Client: How does an antibody grip helices crowded with lysine and arginine, with hydrophobic side chains in between? My target is bacterial small ribosomal subunit protein bS20: MRNRMNKSKMKTVIHKLDEAVAAGSSDEAKEALRKAISVVAKTASKGTIHKKNASRKISRLTKRVNAMTAAA

My starting Fv is: VH: QVKLVQSGAEVKKPGASVKVSCKASGYNITYYFMAWVRQAPGQGLEWIGEIYPRNGETNYAQKFQGRATMTADTSTSTVYMELSSLRSEDTAVYYCARDRLIRRLMDVWGQGTTVTVSS VL: DIQMTQSPSSLSASVGDRVTITCQASQDIDDELNWYQQKPGKAPKLLIYYADTLESGVPSRFSGSGSGTDYTFTISSLQPEDIATYYCQQSESDSLTFGGGTKVEIK

Computed backbone of the complex, before any changes:
Amino acid sequence: MRNRMNKSKMKTVIHKLDEAVAAGSSDEAKEALRKAISVVAKTASKGTIHKKNASRKISRLTKRVNAMTAAA
Amino acid sequence: QVKLVQSGAEVKKPGASVKVSCKASGYNITYYFMAWVRQAPGQGLEWIGEIYPRNGETNYAQKFQGRATMTADTSTSTVYMELSSLRSEDTAVYYCARDRLIRRLMDVWGQGTTVTVSS
Amino acid sequence: DIQMTQSPSSLSASVGDRVTITCQASQDIDDELNWYQQKPGKAPKLLIYYADTLESGVPSRFSGSGSGTDYTFTISSLQPEDIATYYCQQSESDSLTFGGGTKVEIK
Repeated sequence: MRNRMNKSKMKTVIHKLDEAVAAGSSDEAKEALRKAISVVAKTASKGTIHKKNASRKISRLTKRVNAMTAAA
Repeated sequence: QVKLVQSGAEVKKPGASVKVSCKASGYNITYYFMAWVRQAPGQGLEWIGEIYPRNGETNYAQKFQGRATMTADTSTSTVYMELSSLRSEDTAVYYCARDRLIRRLMDVWGQGTTVTVSS
Repeated sequence: DIQMTQSPSSLSASVGDRVTITCQASQDIDDELNWYQQKPGKAPKLLIYYADTLESGVPSRFSGSGSGTDYTFTISSLQPEDIATYYCQQSESDSLTFGGGTKVEIK
């Protein structure tokens, strides 16, 4: 199912971001953030998830990376 | 090791306020939201709200808007939840829990603080 | 707020039995559904997130499935240590809500 594939891509990019943050790698976390934002925004534009849900995810992803990189 | 340690049990009269603390160790509290969840005796879990300690941003469940106040002191790695105008139905165990930011799930929980409201 | 209707409220089963718990959301929650285990006197423990993903360290006998408004939690072979109350929780909206819980006991 197309929606299941789109959600699976989103889960993968969010997982990679979690790994980069856990590893403490600022460069990897910033790159993972860029990819995650792109995938989440595309998933919402396809109607797979609600637009407000996507906005919350993007905001929270950004908060996570900003807090980590500010501490560096 | 990530750990959340809460303040001790409280006994209050109707109309009073209670302030519960939650001290975090093993991680930087500015990286995550902190959620508060309560459980009345024999009942299920009820989300009260959350705070983002980095900037003090809060989000409360509608039921608690105006009664719950969450604050954070990042210098002591401690988050607080105050509930005002207590009623007997506020008798519950109150938990703090780390919100794993992106997925909004609570992956680390405090031990709970029993608040008893009785006349 | 999104209501989460969890069924059954309690069940009793034998060791080795397959146990199934359901949650129904009042609206589509986009797989934003987590499952928690709570043993008596203890804080809840996260088992499954995003409907079907096991948290690290959680035994593989636990699984989740579903989409839209209907979600299922399964214990493939019930063990004595699985005595607990299980809760679903949605995270699609700004306010998080839990199901009413399912108390699981061993016969």

Consultant: It has to accommodate both charge and nonpolar surface. All structures and outcomes here are model predictions, so experiments might disagree. Binder residues carry HC (heavy chain) or LC (light chain), numbered sequentially along each chain; unlabelled residues are the target's.

Client: Does the mutant with HC E57T, HC R104D and LC D31M gain or lose predicted affinity?

Consultant: It loses a great deal. Originally, HC Glu57 and LC Asp31 form salt bridges with Lys63 and Lys7, while HC Arg104 sits near the like charges of Arg56 and Arg60. Removing those bridges may hurt, but the mutant has no reliable pose to inspect.

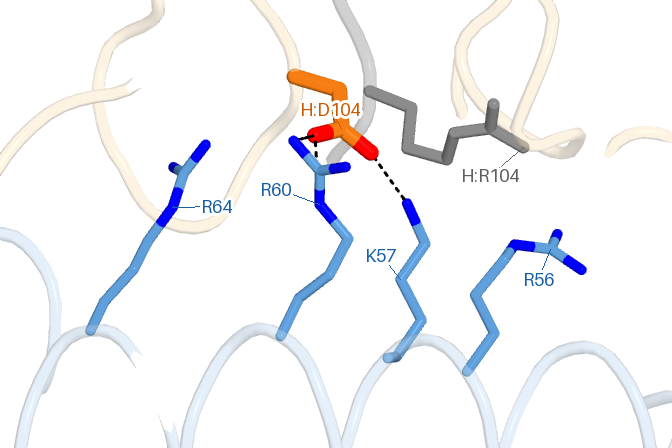
HC R104D near Arg56, Lys57, Arg60 and Arg64, with the old side chain gray, the new orange and target residues blue. These views use one predicted model apiece and draw its polar contacts as dashes; the text counts only contacts that most of the models share.

Client: Do HC L101E and LC S93Y affect binding?

Consultant: They seem to: predicted binding weakens sharply. HC Leu101 lies against Arg60, Lys63 and Arg64, whereas LC Ser93 only grazes Arg56. Glutamate may suit those residues' hydrocarbon stems poorly, though with no dependable pose, that is conjecture.

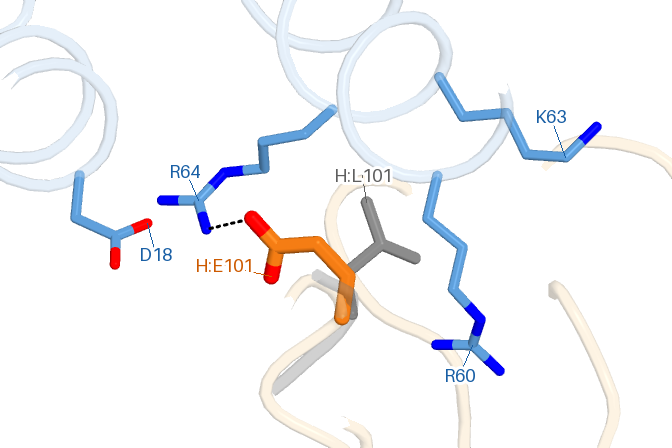
HC L101E with Asp18, Arg60, Lys63 and Arg64.

Client: True or false: HC L101I with LC D94N would favor binding.

Consultant: True, as modelled. HC Ile101 keeps the same three packing partners but loses a backbone hydrogen bond to Arg60. LC Asn94 gives up a salt bridge to Arg56, and HC Arg104 no longer crowds that arginine. Less repulsion might explain the gain. This becomes the running best.

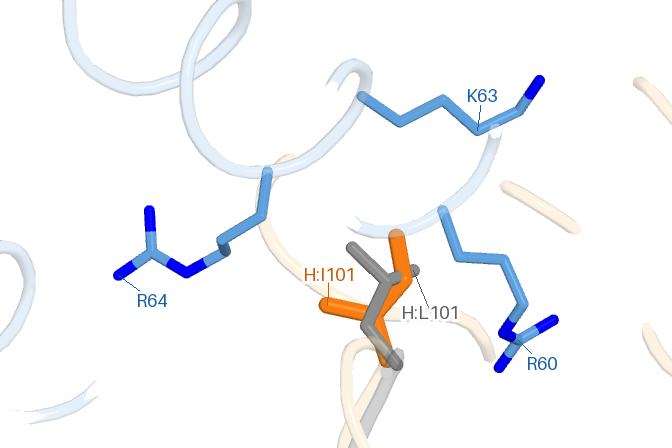
HC L101I beside Arg60, Lys63 and Arg64.

Client: Does adding HC I101W and LC E92L raise or lower affinity?

Consultant: It lowers predicted affinity. HC Trp101 loses contact with Lys63, as do HC Phe33 and HC Tyr52, suggesting the ring is too bulky. LC Leu92 still touches Asn53 but cannot keep glutamate's salt bridge to Arg56. Either swap could be responsible.

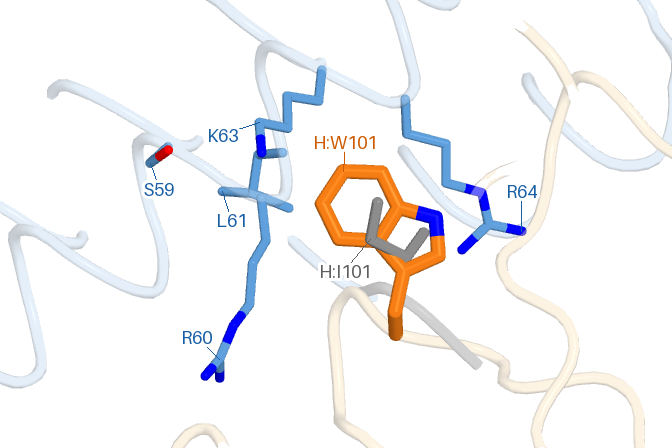
HC I101W among Ser59, Arg60, Leu61, Lys63 and Arg64.

Client: Would HC F33Q with HC I102L change binding?

Consultant: Apparently so: modelled binding weakens. HC Gln33 trades aromatic packing against Arg60 and Lys63 for a hydrogen bond to Arg64. HC Leu102 adds Leu17 and Asp18 to isoleucine's partners, Leu61 and Arg64. The pose shifts, pulling HC Tyr31 off Arg64, Ala67 and Met68, so the cause is hard to place.

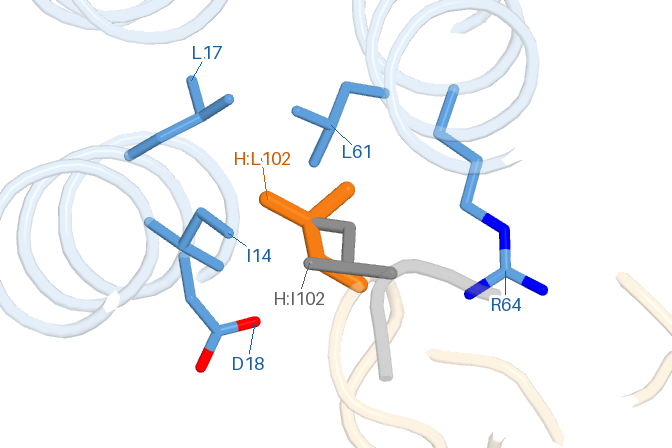
HC I102L with Ile14, Leu17, Asp18, Leu61 and Arg64.

Client: True or false: LC Y50S plus LC S93G would beat the running best.

Consultant: False; they are predicted to disfavor binding. LC Tyr50 rests on Lys11, a contact the small serine cannot sustain. LC Gly93 skims Arg56 just as serine does, while LC Asp30 loses hydrogen bonds to His50 and Asn53. Losing the ring plausibly contributes.

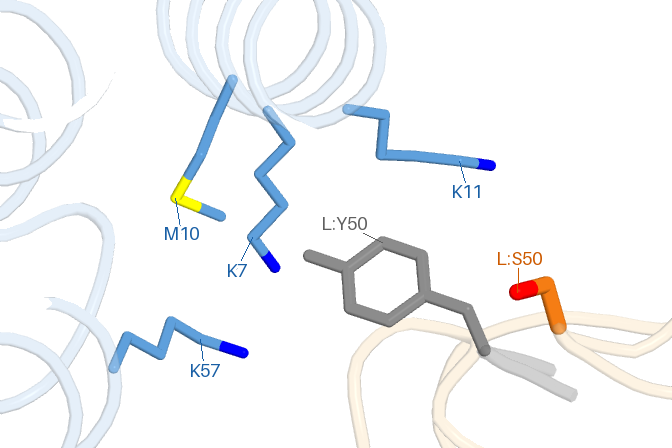
LC Y50S near Lys7, Met10, Lys11 and Lys57.

Client: Does the LC E92Y mutant gain or lose affinity?

Consultant: It gains greatly in the prediction, from this swap alone. Glutamate's salt bridge to Arg56 gives way to tyrosine packing against that residue. LC Tyr92 also hydrogen-bonds to Asn53, and its backbone bonds to Arg60 as well as Arg56. A ring with a polar tip seems to suit this spot. The pose shifts too, moving HC Tyr31 from Arg64, Ala67 and Met68 toward Ala22, Ala23 and Gly24. This is now the running best.

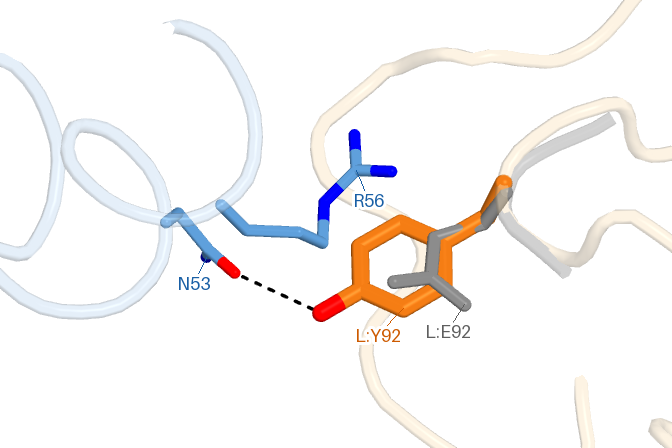
LC E92Y with Asn53 and Arg56, the old binder laid onto the new pose.

Client: Do HC Y32F, HC I101L and LC E55Q make a difference?

Consultant: They seem to: computed binding improves, and all three carry forward. In the shifted pose, the restored HC Leu101 keeps isoleucine's contact with Val21 and adds packing and a backbone hydrogen bond to Arg64. HC Phe32 meets Ala22 as tyrosine does, and LC position 55 has no lasting contact either way. Leucine is the likeliest contributor, though it isn't tested alone.

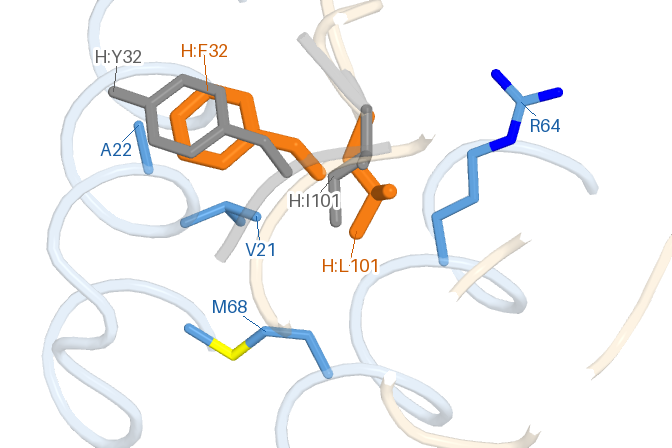
HC I101L and HC Y32F with Val21, Ala22, Arg64 and Met68.

Client: True or false: HC I102L, LC D52I and LC Y92T would favor binding.

Consultant: False; predicted binding falls steeply. HC Leu102 keeps isoleucine's contacts and adds Arg64. However, LC Ile52 forfeits the Lys11 salt bridge, and LC Thr92 retains only the backbone bond to Arg60. LC Glu32 also loses its bridge to Arg60. The light-chain losses probably matter.

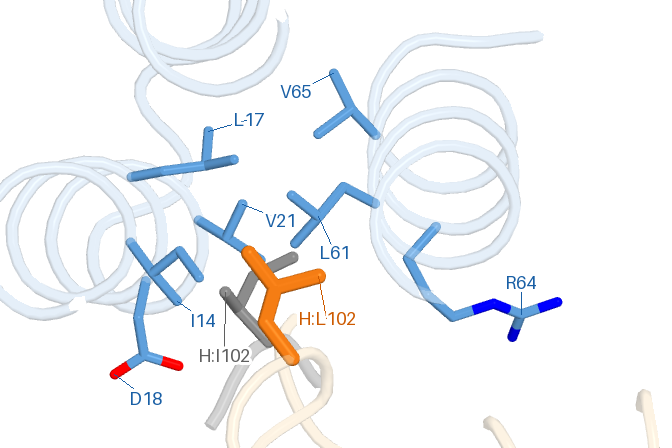
HC I102L amid Ile14, Leu17, Asp18, Val21, Leu61, Arg64 and Val65.

Client: Does HC F33Y gain or lose affinity?

Consultant: Neither; predicted affinity is about the same, so the running best stands. HC Phe33 packs against Arg64, which tyrosine merely brushes. Some polar contacts elsewhere disappear too, and the contacts don't explain why that costs so little.

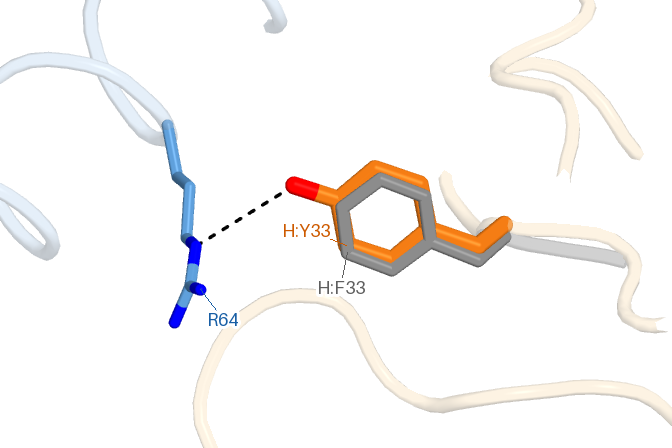
HC F33Y beside Arg64.

Client: Do HC Y52R and LC D52T affect binding?

Consultant: They don't appear to in the model, and neither is kept. HC Arg52 preserves tyrosine's contact with Ala67 and adds a hydrogen bond to the Arg64 backbone. LC Thr52 replaces the Lys11 salt bridge with a hydrogen bond. Both may be adequate substitutes, or their effects may cancel.

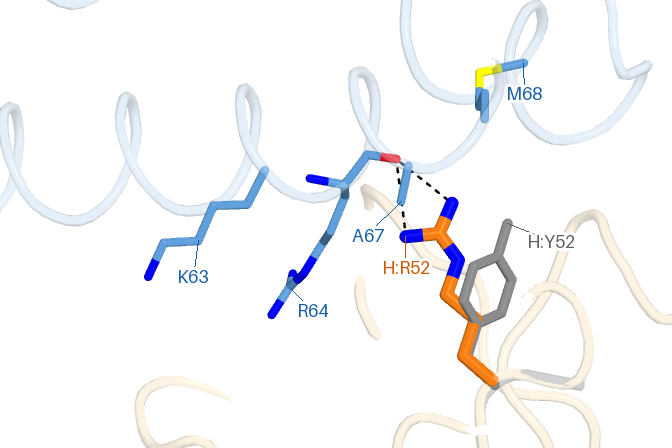
HC Y52R near Lys63, Arg64, Ala67 and Met68.

Client: True or false: HC R100E with HC R104E would favor binding.

Consultant: False; they are expected to disfavor it strongly. HC Glu104 replaces repulsion near Arg60 and Arg64 with salt bridges to Arg56, Lys57 and Arg60. But HC Glu100 turns a bridge with Asp18 into repulsion, and the pose shifts, taking HC Tyr31 off Ala22, Ala23 and Gly24. Local charge matching probably matters more than overall charge.

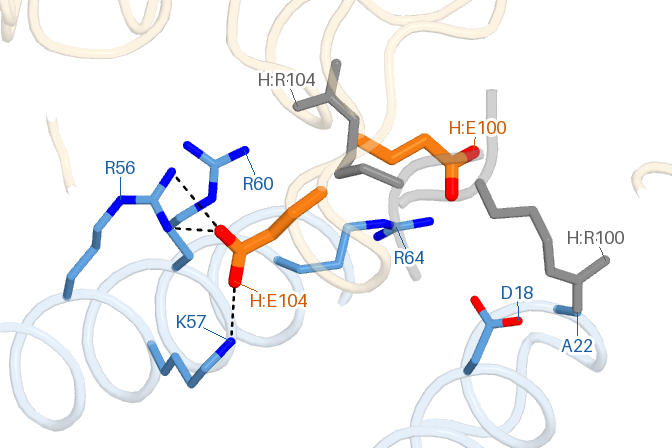
HC R104E and HC R100E with Asp18, Ala22, Arg56, Lys57, Arg60 and Arg64.

Client: Does HC N55L raise or lower affinity?

Consultant: Neither, by the prediction, so it is left out. Leucine settles against Ala67, which asparagine hardly reaches. Such a small patch may offer little to bury.

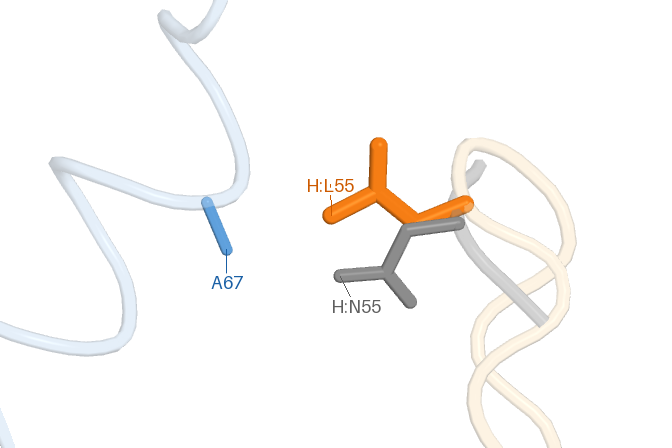
HC N55L beside Ala67.

Client: Would HC R104N with LC S93N alter binding?

Consultant: Apparently not; modelled binding holds about level, and the running best stays. HC Asn104 exchanges repulsion for a hydrogen bond to Arg64, and LC Asn93 turns a glancing contact with Arg60 into a backbone bond. HC Arg103 loses its backbone bond to Asp18, perhaps offsetting those gains.

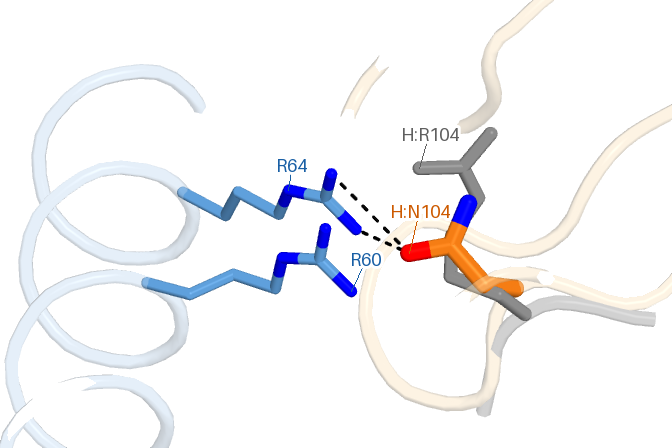
HC R104N near Arg60 and Arg64.

Client: True or false: HC F32I, HC I102M and LC Y92P would favor binding.

Consultant: False; computed binding is far weaker. HC Ile32 still meets Ala22, while HC Met102 trades Val21 for Arg64. LC Pro92, lacking an aromatic ring and an amide hydrogen, loses all of tyrosine's hydrogen bonds and scarcely reaches Arg56 or Arg60. That looks costly, although the swaps aren't separated.

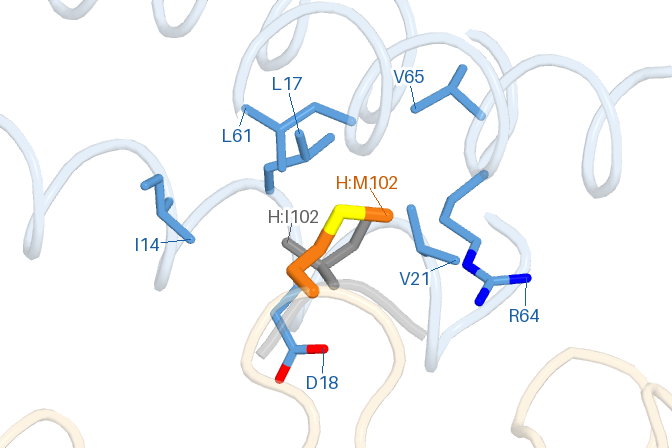
HC I102M amid Ile14, Leu17, Asp18, Val21, Leu61, Arg64 and Val65.

Client: Which design is best overall?

Consultant: The one differing from the start by HC Y32F, LC E55Q, LC E92Y and LC D94N, with a confidently modelled interface and much better predicted binding: VH: QVKLVQSGAEVKKPGASVKVSCKASGYNITYFFMAWVRQAPGQGLEWIGEIYPRNGETNYAQKFQGRATMTADTSTSTVYMELSSLRSEDTAVYYCARDRLIRRLMDVWGQGTTVTVSS VL: DIQMTQSPSSLSASVGDRVTITCQASQDIDDELNWYQQKPGKAPKLLIYYADTLQSGVPSRFSGSGSGTDYTFTISSLQPEDIATYYCQQSYSNSLTFGGGTKVEIK

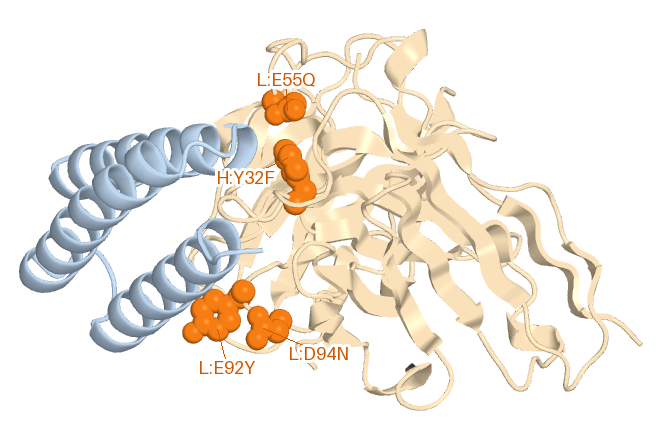
The whole final complex, target pale blue and binder pale orange, with side chains changed from the start as orange spheres.

Client: So what does this target want?

Consultant: The predictions most clearly favor tyrosine at LC 92, against Asn53 and Arg56. They also favor medium-sized aliphatic side chains, HC Leu101 and HC Ile102, over Leu17, Val21, Leu61 and Arg64. Aromatics flank these: HC Tyr31 and HC Phe32 at Ala22, HC Phe33 at Arg64, and LC Tyr50 at Lys11.

Charges are best matched locally, with HC Arg100 and HC Arg103 facing Asp18, LC Glu32 facing Arg56, Lys57 and Arg60, and HC Glu57 and LC Asp31 meeting Lys63 and Lys7. Though the evidence comes from combined swaps, the predictions argue against replacing LC Tyr92 or HC Ile102, putting tryptophan at HC 101, or adding acids at HC 100, 101 or 104 simply because the target is basic.